Biochemist: The target is a peptidase inhibitor family I36 protein from Streptomyces sp. CB02923: MGAGPALAAPGAYVTVGYGINACESGKLCLYKDVNHNSRATHAVMLTNRNVNSLSNYEFDNKASSYVNRSGRVVTLYKGQLHKGAEMTLDPGNRARVFPTGWDDTITSIKFH

The starting antibody Fv, numbered sequentially along each chain, is: VH: EVQLVESGGGLVQPGGSLRLSCAASGFNIYYYRIHWVRQAPGKGLEWVASIRRSDGDTYYADSVKGRFTISADTSKNTAYLQMNSLRAEDTAVYYCARFSIQISYDGQTYKGYWGQGTLVTVSS VL: DIQMTQSPSSLSASVGDRVTITCRASQSIDYDLAWYQQKPGKAPKLLIYSASYLQSGVPSRFSGSRSGTDFTLTISSLQPEDFATYYCQQDYSQPLTFGQGTKVEIK

Computed backbone of the complex, before any changes:
């Protein structure tokens, strides 16, 4: 008989990794470097839930690329608490680079 | 292909009401912010209101607060602008639009999608 | 609310001229500035997004730049199809706001 699911299992956390395979299924993943950290292992922020401030993970203004494996539409925000400029990410989509003015500016995340 | 089609414009007397529709295709309006923008004859563009249905996040220009209500019906993939207590200065072509950034794999694509507009005339 | 002050309100130019249109934001809007072209009876058409990025299908004679809160749209060599009204728009925060517009007319 297995134990019930651990409530401490991280729905949102930072690890190190490279490539799109560093993004576990069911998560939105933000990568510190462009091209999904393809040149070297760096920080990856993973989440399956809203994040009111990426500064709580020391990942505020760090993201340069993404993979959306969450199966959900996600909005990225330049401000905390889902405020400021918005960008919408479709399920299954990814980008090797954010546009000018968006890399290193993302601060909060809302799932839909 | 993303398309937005406005309807419901017409002639109305001051103090009257009118409801505009913005039928969307090619995307689900539940998730994407829809905007209304108007342009009085011979004048510039004026932002009016926006809504994202998924969380009900709404904003209004000061010039229309308390008179206009933006809403969306996901089952019809249609946004609405209910305009009450209409004034002569509300006379304009009303556009609906989607301004959110959409990203392709190889780079950023910002897609400003606009409808064709619908004319509202407020005149005695 | 963020105010966008656009200038000039109109200008006359000849085919081949270099044309410059400016917008100033009332506060920082980062790079979150778009430029639109509008011809009579038509909806606006996106030219430039994120201050300096050309929308697909827009000719390379169009360019945008930013210096602090000042933004510039440049047409390097005006063509007959470029006679239109141009608007800037900030999309940094709600409510989104537009500049007053610049009408570019044939001399």

Structural biologist: Every structure and binding outcome here is computed rather than measured.

Biochemist: What happens with light Y53N and light D91S together?

Structural biologist: They give a predicted gain and become the baseline. In CDR-L2, light Y53 rests against target T100 and hydrogen-bonds to it; the smaller asparagine bonds to that residue's backbone instead. In CDR-L3, light S91 sheds a charge and only grazes target G84 and A85. Either edit could be responsible.

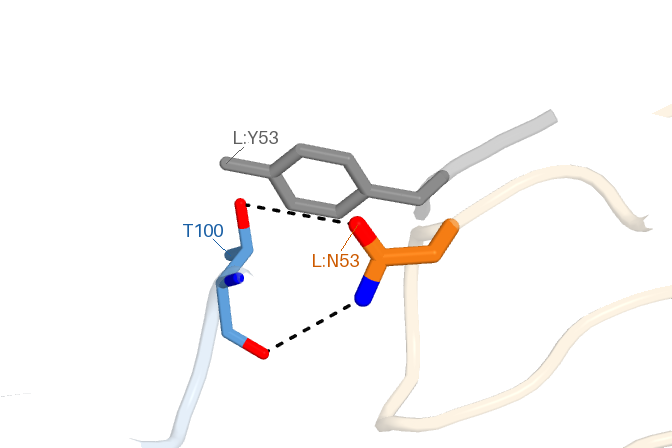
Light Y53N beside target T100, with the old side chain gray, the new one orange and target residues blue. Throughout, dashed lines are the polar contacts of just the one model drawn; the text counts only contacts that most of the models share.

Biochemist: And light L96Y, in CDR-L3?

Structural biologist: A predicted gain, so it joins the baseline. The leucine has no lasting contact, while the tyrosine just reaches target E86. A longer, polar-tipped side chain may suit that charged neighborhood, though the contact is too faint to explain much.

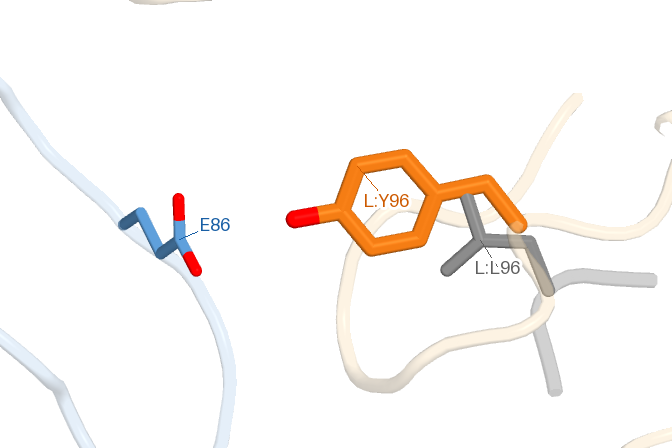
Light L96Y with target E86.

Biochemist: How about heavy Q108G with light S91D?

Structural biologist: The prediction is essentially unchanged, and the baseline stays. Neither residue at heavy 108, in CDR-H3, holds a contact here, and the restored aspartate skims target A85 just as serine does. Light Y49, in the framework, picks up target P99 without a net benefit.

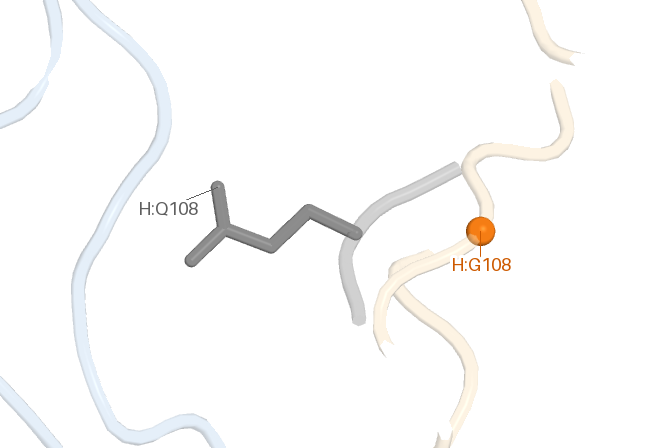
Heavy Q108G, with the old binder overlaid on the new pose and no target residue near enough to draw.

Biochemist: What do light S91R and light Y92F do?

Structural biologist: Again the prediction stays level, and neither is kept. Light R91 still only brushes target A85. Light 92 bonds to target A85 backbone to backbone, which needs no tyrosine hydroxyl, so phenylalanine preserves the bond.

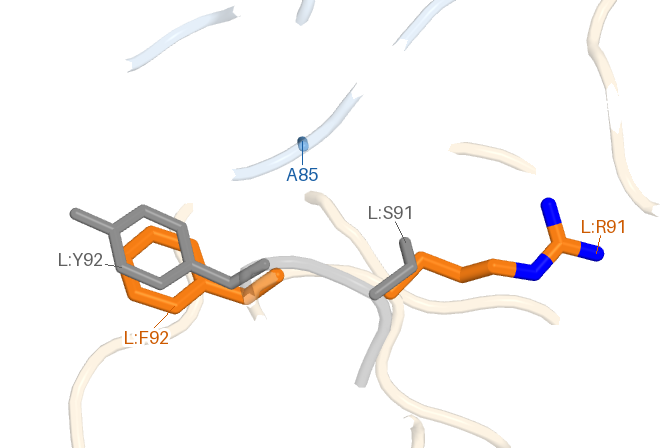
Light Y92F and S91R with target A85.

Biochemist: What about heavy D55N, in CDR-H2?

Structural biologist: A large predicted loss. The aspartate forms a salt bridge with target K110, whereas the similarly sized but neutral asparagine merely grazes target Y77, K110 and H112. Heavy R52 also loses its hydrogen bond to target Y77. I infer that the negative charge both holds the lysine and helps position that arginine.

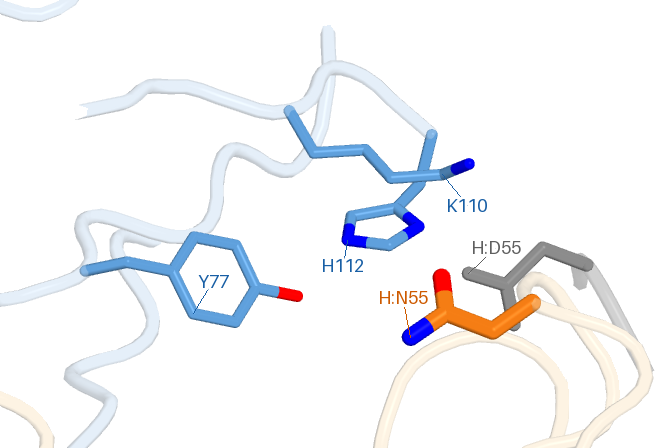
Heavy D55N with target Y77, K110 and H112.

Biochemist: And next door, heavy S54R?

Structural biologist: The predicted loss is large. The small serine sits against target H112 and hydrogen-bonds to it. With arginine, the complex has no reliable model, so I cannot describe new contacts. A long, positive side chain may crowd this spot or be repelled by target K110.

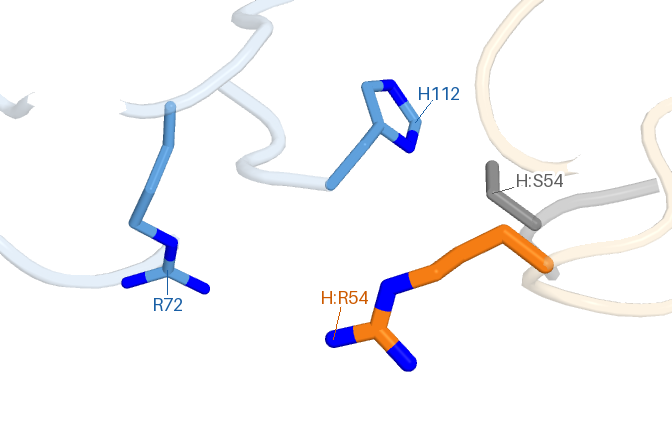
Heavy S54R with target R72 and H112.

Biochemist: How does the mutant with heavy I101V, heavy I103T and light S52D fare?

Structural biologist: It shows a large predicted loss. In CDR-H3, heavy V101 keeps target M87 and W102 but lacks the isoleucine's backbone bond to target T88. Heavy T103 keeps target M87, trades target F98 for P99 and hydrogen-bonds to target Y66. Light 52, in CDR-L2, grazes target T100 either way. Heavy Q102 also loses its bond to target D90, so a shifted loop is plausible, but no edit is isolated.

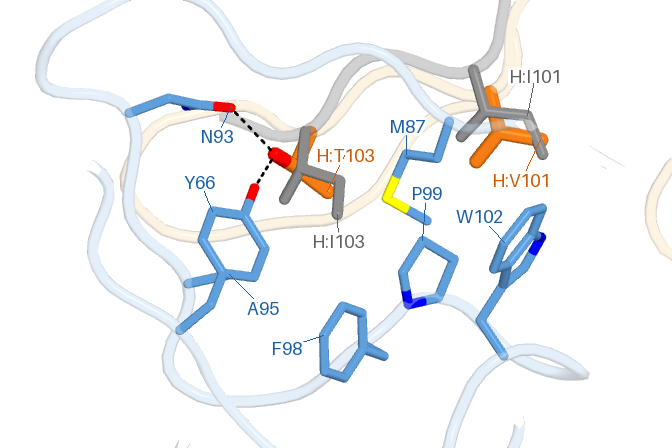
Heavy I103T and I101V with target Y66, M87, F98, P99 and W102.

Biochemist: What comes of heavy Y59W with heavy I103Q?

Structural biologist: Together they bring a large predicted loss. In CDR-H2, tryptophan gives up the tyrosine's faint touch on target K83. Heavy Q103 leaves target F98, lies against target Y66, M87 and P99, and makes a backbone bond to target N93. Its amide may suit this largely nonpolar patch poorly, though the tryptophan could equally be responsible.

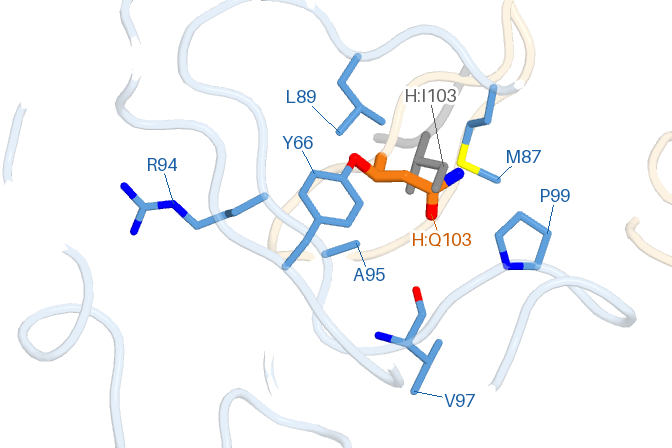
Heavy I103Q with target Y66, M87 and P99.

Biochemist: And light S91Y with light Y96L?

Structural biologist: That pair produces a large predicted loss. Despite its bulk, light Y91 only skims target A85, and light L96 no longer reaches target E86. Hydrogen bonds from CDR-L2 to target T100 also rearrange. Undoing the helpful tyrosine at light 96 probably contributes, but light Y91 may add a cost.

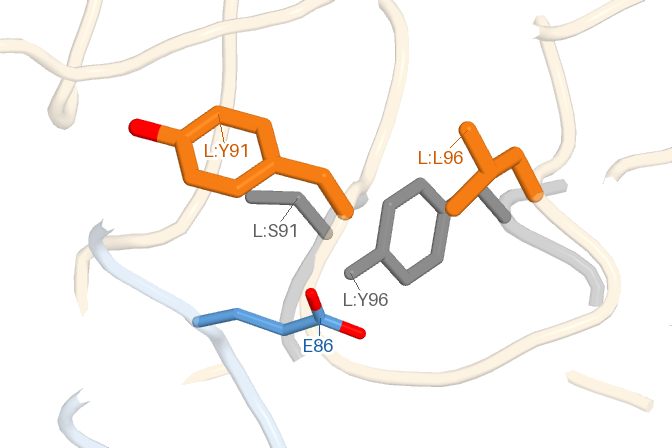
Light S91Y and Y96L with target E86.

Biochemist: What about heavy D55L, heavy Y105L and light D32N?

Structural biologist: A large predicted loss, with no trustworthy pose. In the baseline, heavy D55 pairs with target K110, heavy Y105 in CDR-H3 leans on target R94, and light D32 in CDR-L1 pairs with target K78 while touching A85. Removing two acids from their lysine partners is a likely cause, although the three edits cannot be separated.

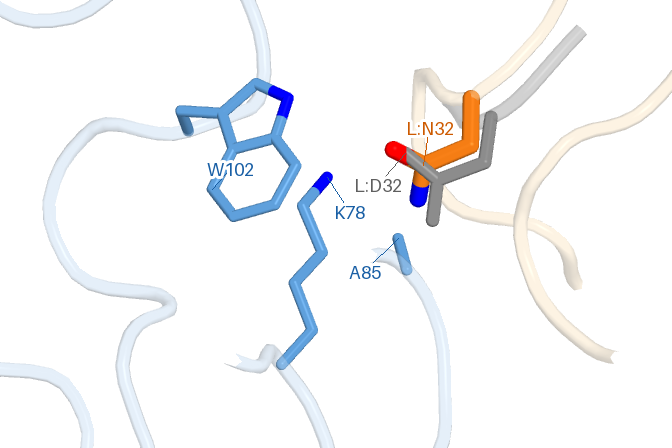
Light D32N with target K78, A85 and W102.

Biochemist: How do heavy Y31L, I103T and Y110A turn out?

Structural biologist: They yield a predicted gain, and all three enter the baseline. In CDR-H1, heavy L31 covers target V73 and H112 as tyrosine does, suggesting a ring is unnecessary. Heavy T103 exchanges target M87 and F98 for P99 and a backbone bond to N93. Heavy 110, in CDR-H3, has no stable contact before or after. Heavy Q102 gains contacts with target D90 and N93, so the loop may settle differently. Threonine at heavy 103 is evidently tolerable in this combination.

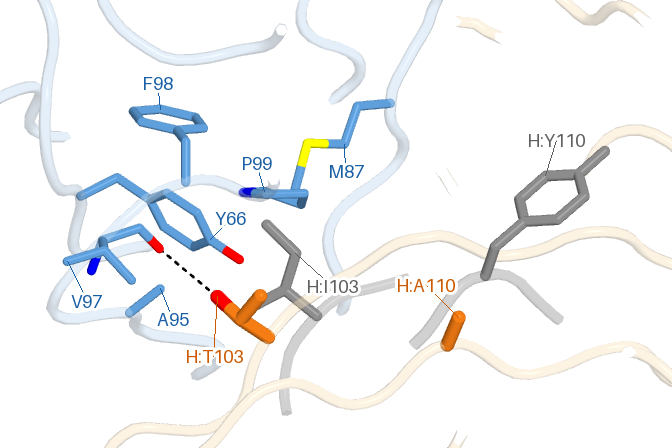
Heavy I103T and Y110A with target M87, F98 and P99.

Biochemist: What follows from heavy L31T, heavy Q102M and light N53S?

Structural biologist: The result is a large predicted loss. Heavy T31 retains target V73 and H112, while light S53 loses a faint touch on target P99. The clearest change is at heavy 102: glutamine hydrogen-bonds to both the side chain and backbone of target D90, which methionine, lacking an amide, hardly reaches. Heavy Y105 also loses backbone bonds to target R94 and R96. I suspect the methionine, without proof.

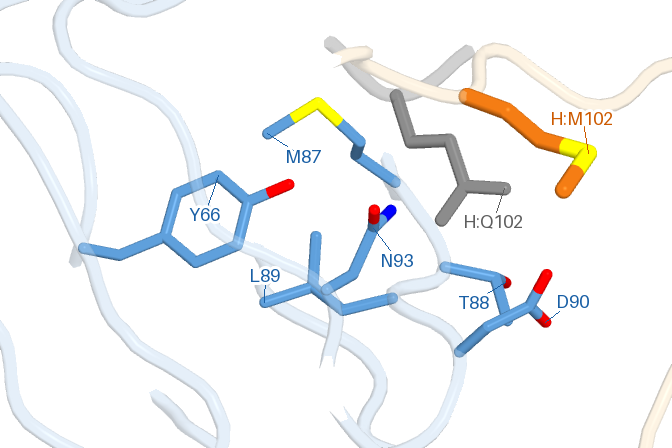
Heavy Q102M with target D90 and N93.

Biochemist: And heavy I101V alone?

Structural biologist: On its own it is a predicted loss. Isoleucine nestles against target M87; valine, one carbon shorter, only brushes target E86, M87, T88 and W102. In this setting it probably fills the space less well.

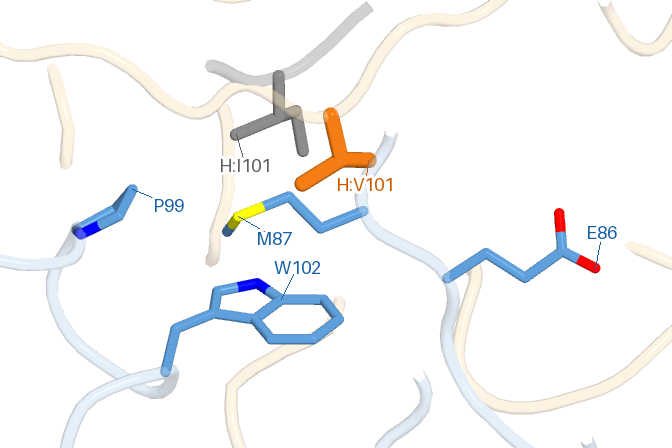
Heavy I101V with target E86, M87, P99 and W102.

Biochemist: What about heavy I101V together with light Q94Y?

Structural biologist: This mutant gives a predicted gain and becomes the baseline. Heavy 101 moves from target M87 to T88. Heavy Q102 gives up its earlier contacts with target D90, settles against target M87 and L89, and bonds backbone to backbone with target T88, apparently a new seating along that strand. Since valine alone is a loss, light Q94Y in CDR-L3 makes the difference. Yet the tyrosine has no lasting contact, where glutamine grazes target E86, so its effect may be indirect.

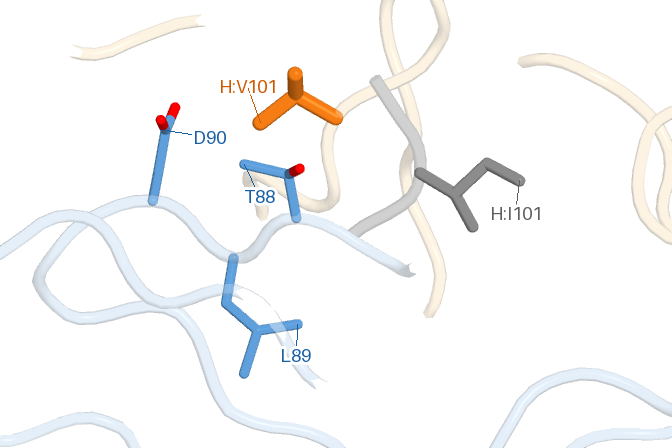
Heavy I101V with target T88, L89 and D90, the old binder overlaid on the new pose.

Biochemist: How about heavy R33N, heavy S104G and light N53V?

Structural biologist: The prediction is a large loss, and no dependable pose emerges. In the baseline, heavy R33 in CDR-H1 forms a salt bridge with target E86, heavy S104 in CDR-H3 makes a backbone bond to target N93, and light N53 holds target P99 and T100. The edits remove a charge and an amide and may loosen the loop; any could matter.

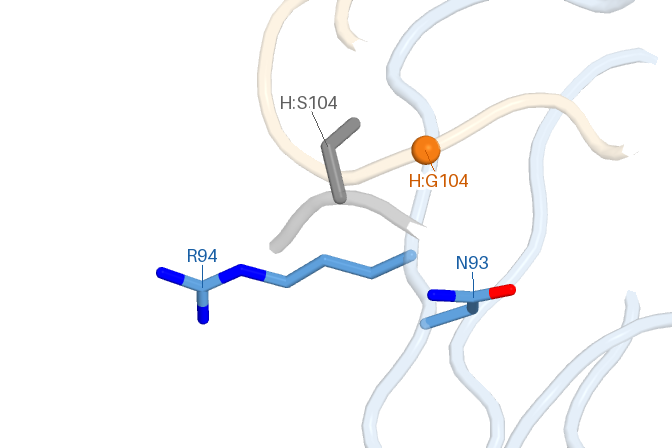
Heavy S104G with target N93 and R94.

Biochemist: And light N53S by itself?

Structural biologist: That is a predicted loss. Asparagine lies against target P99 and bonds to the backbone of target T100; serine seems too short and only grazes T100. Heavy V101 and Q102 also lose contacts with target T88 and D90, suggesting that this light-chain contact helps steady the wider interface.

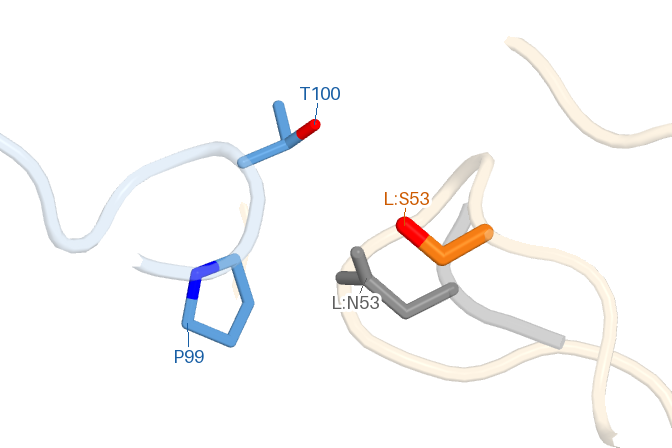
Light N53S with target P99 and T100.

Biochemist: What does heavy R52Q do?

Structural biologist: It causes a large predicted loss. This CDR-H2 arginine forms a salt bridge with target E86, hydrogen-bonds to target Y77 and rests on target H112. Glutamine keeps only the last. Removing a positive charge near target K110 might be expected to help, but the lost bonds apparently outweigh that.

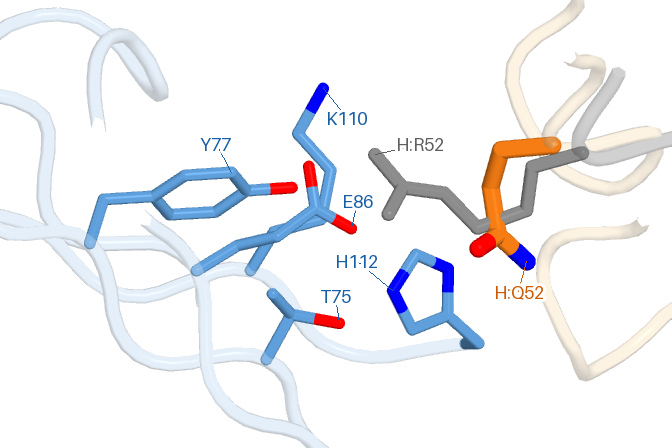
Heavy R52Q with target Y77, E86, K110 and H112.

Biochemist: Which design comes out best overall?

Structural biologist: The baseline carrying heavy Y31L, I101V, I103T and Y110A with light Y53N, D91S, Q94Y and L96Y. It shows a large predicted gain over the start, with a confidently modelled interface: VH: EVQLVESGGGLVQPGGSLRLSCAASGFNIYLYRIHWVRQAPGKGLEWVASIRRSDGDTYYADSVKGRFTISADTSKNTAYLQMNSLRAEDTAVYYCARFSVQTSYDGQTAKGYWGQGTLVTVSS VL: DIQMTQSPSSLSASVGDRVTITCRASQSIDYDLAWYQQKPGKAPKLLIYSASNLQSGVPSRFSGSRSGTDFTLTISSLQPEDFATYYCQQSYSYPYTFGQGTKVEIK

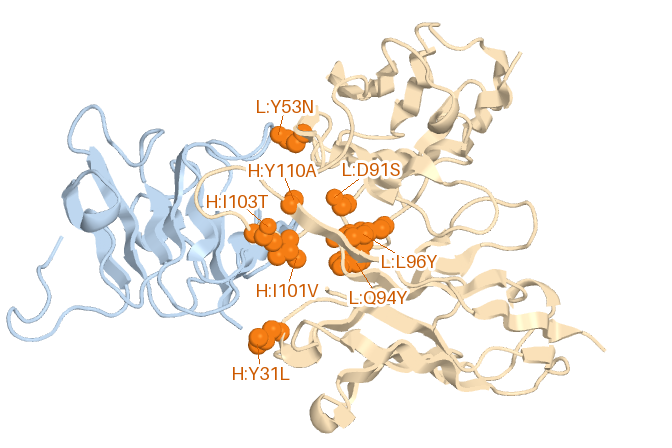
The final complex, with the target pale blue, the binder pale orange and side chains that differ from the start as orange spheres.

Biochemist: So what does this target want from a binder?

Structural biologist: The predictions favor matched charges. The clearest evidence is for heavy R52 at target E86 and Y77, and heavy D55 at target K110. Heavy R33 at target E86, heavy D106 at target R96, and light D30 and D32 at target K78 also form salt bridges, though none is tested alone.

They also favor a small polar residue at heavy 54 beside target H112, asparagine at light 53 reaching the backbone of target T100, and tyrosine at light 96. Leucine suffices at heavy 31 against target V73 and H112. CDR-H3 follows the target from M87 to P99 with many backbone bonds, with heavy Q102 holding target T88 and D90. Its preferences depend on context: valine at heavy 101 is favored only alongside light Y94.

The predictions argue against neutralizing heavy 52 or 55, putting arginine at heavy 54, or shortening light 53 to serine.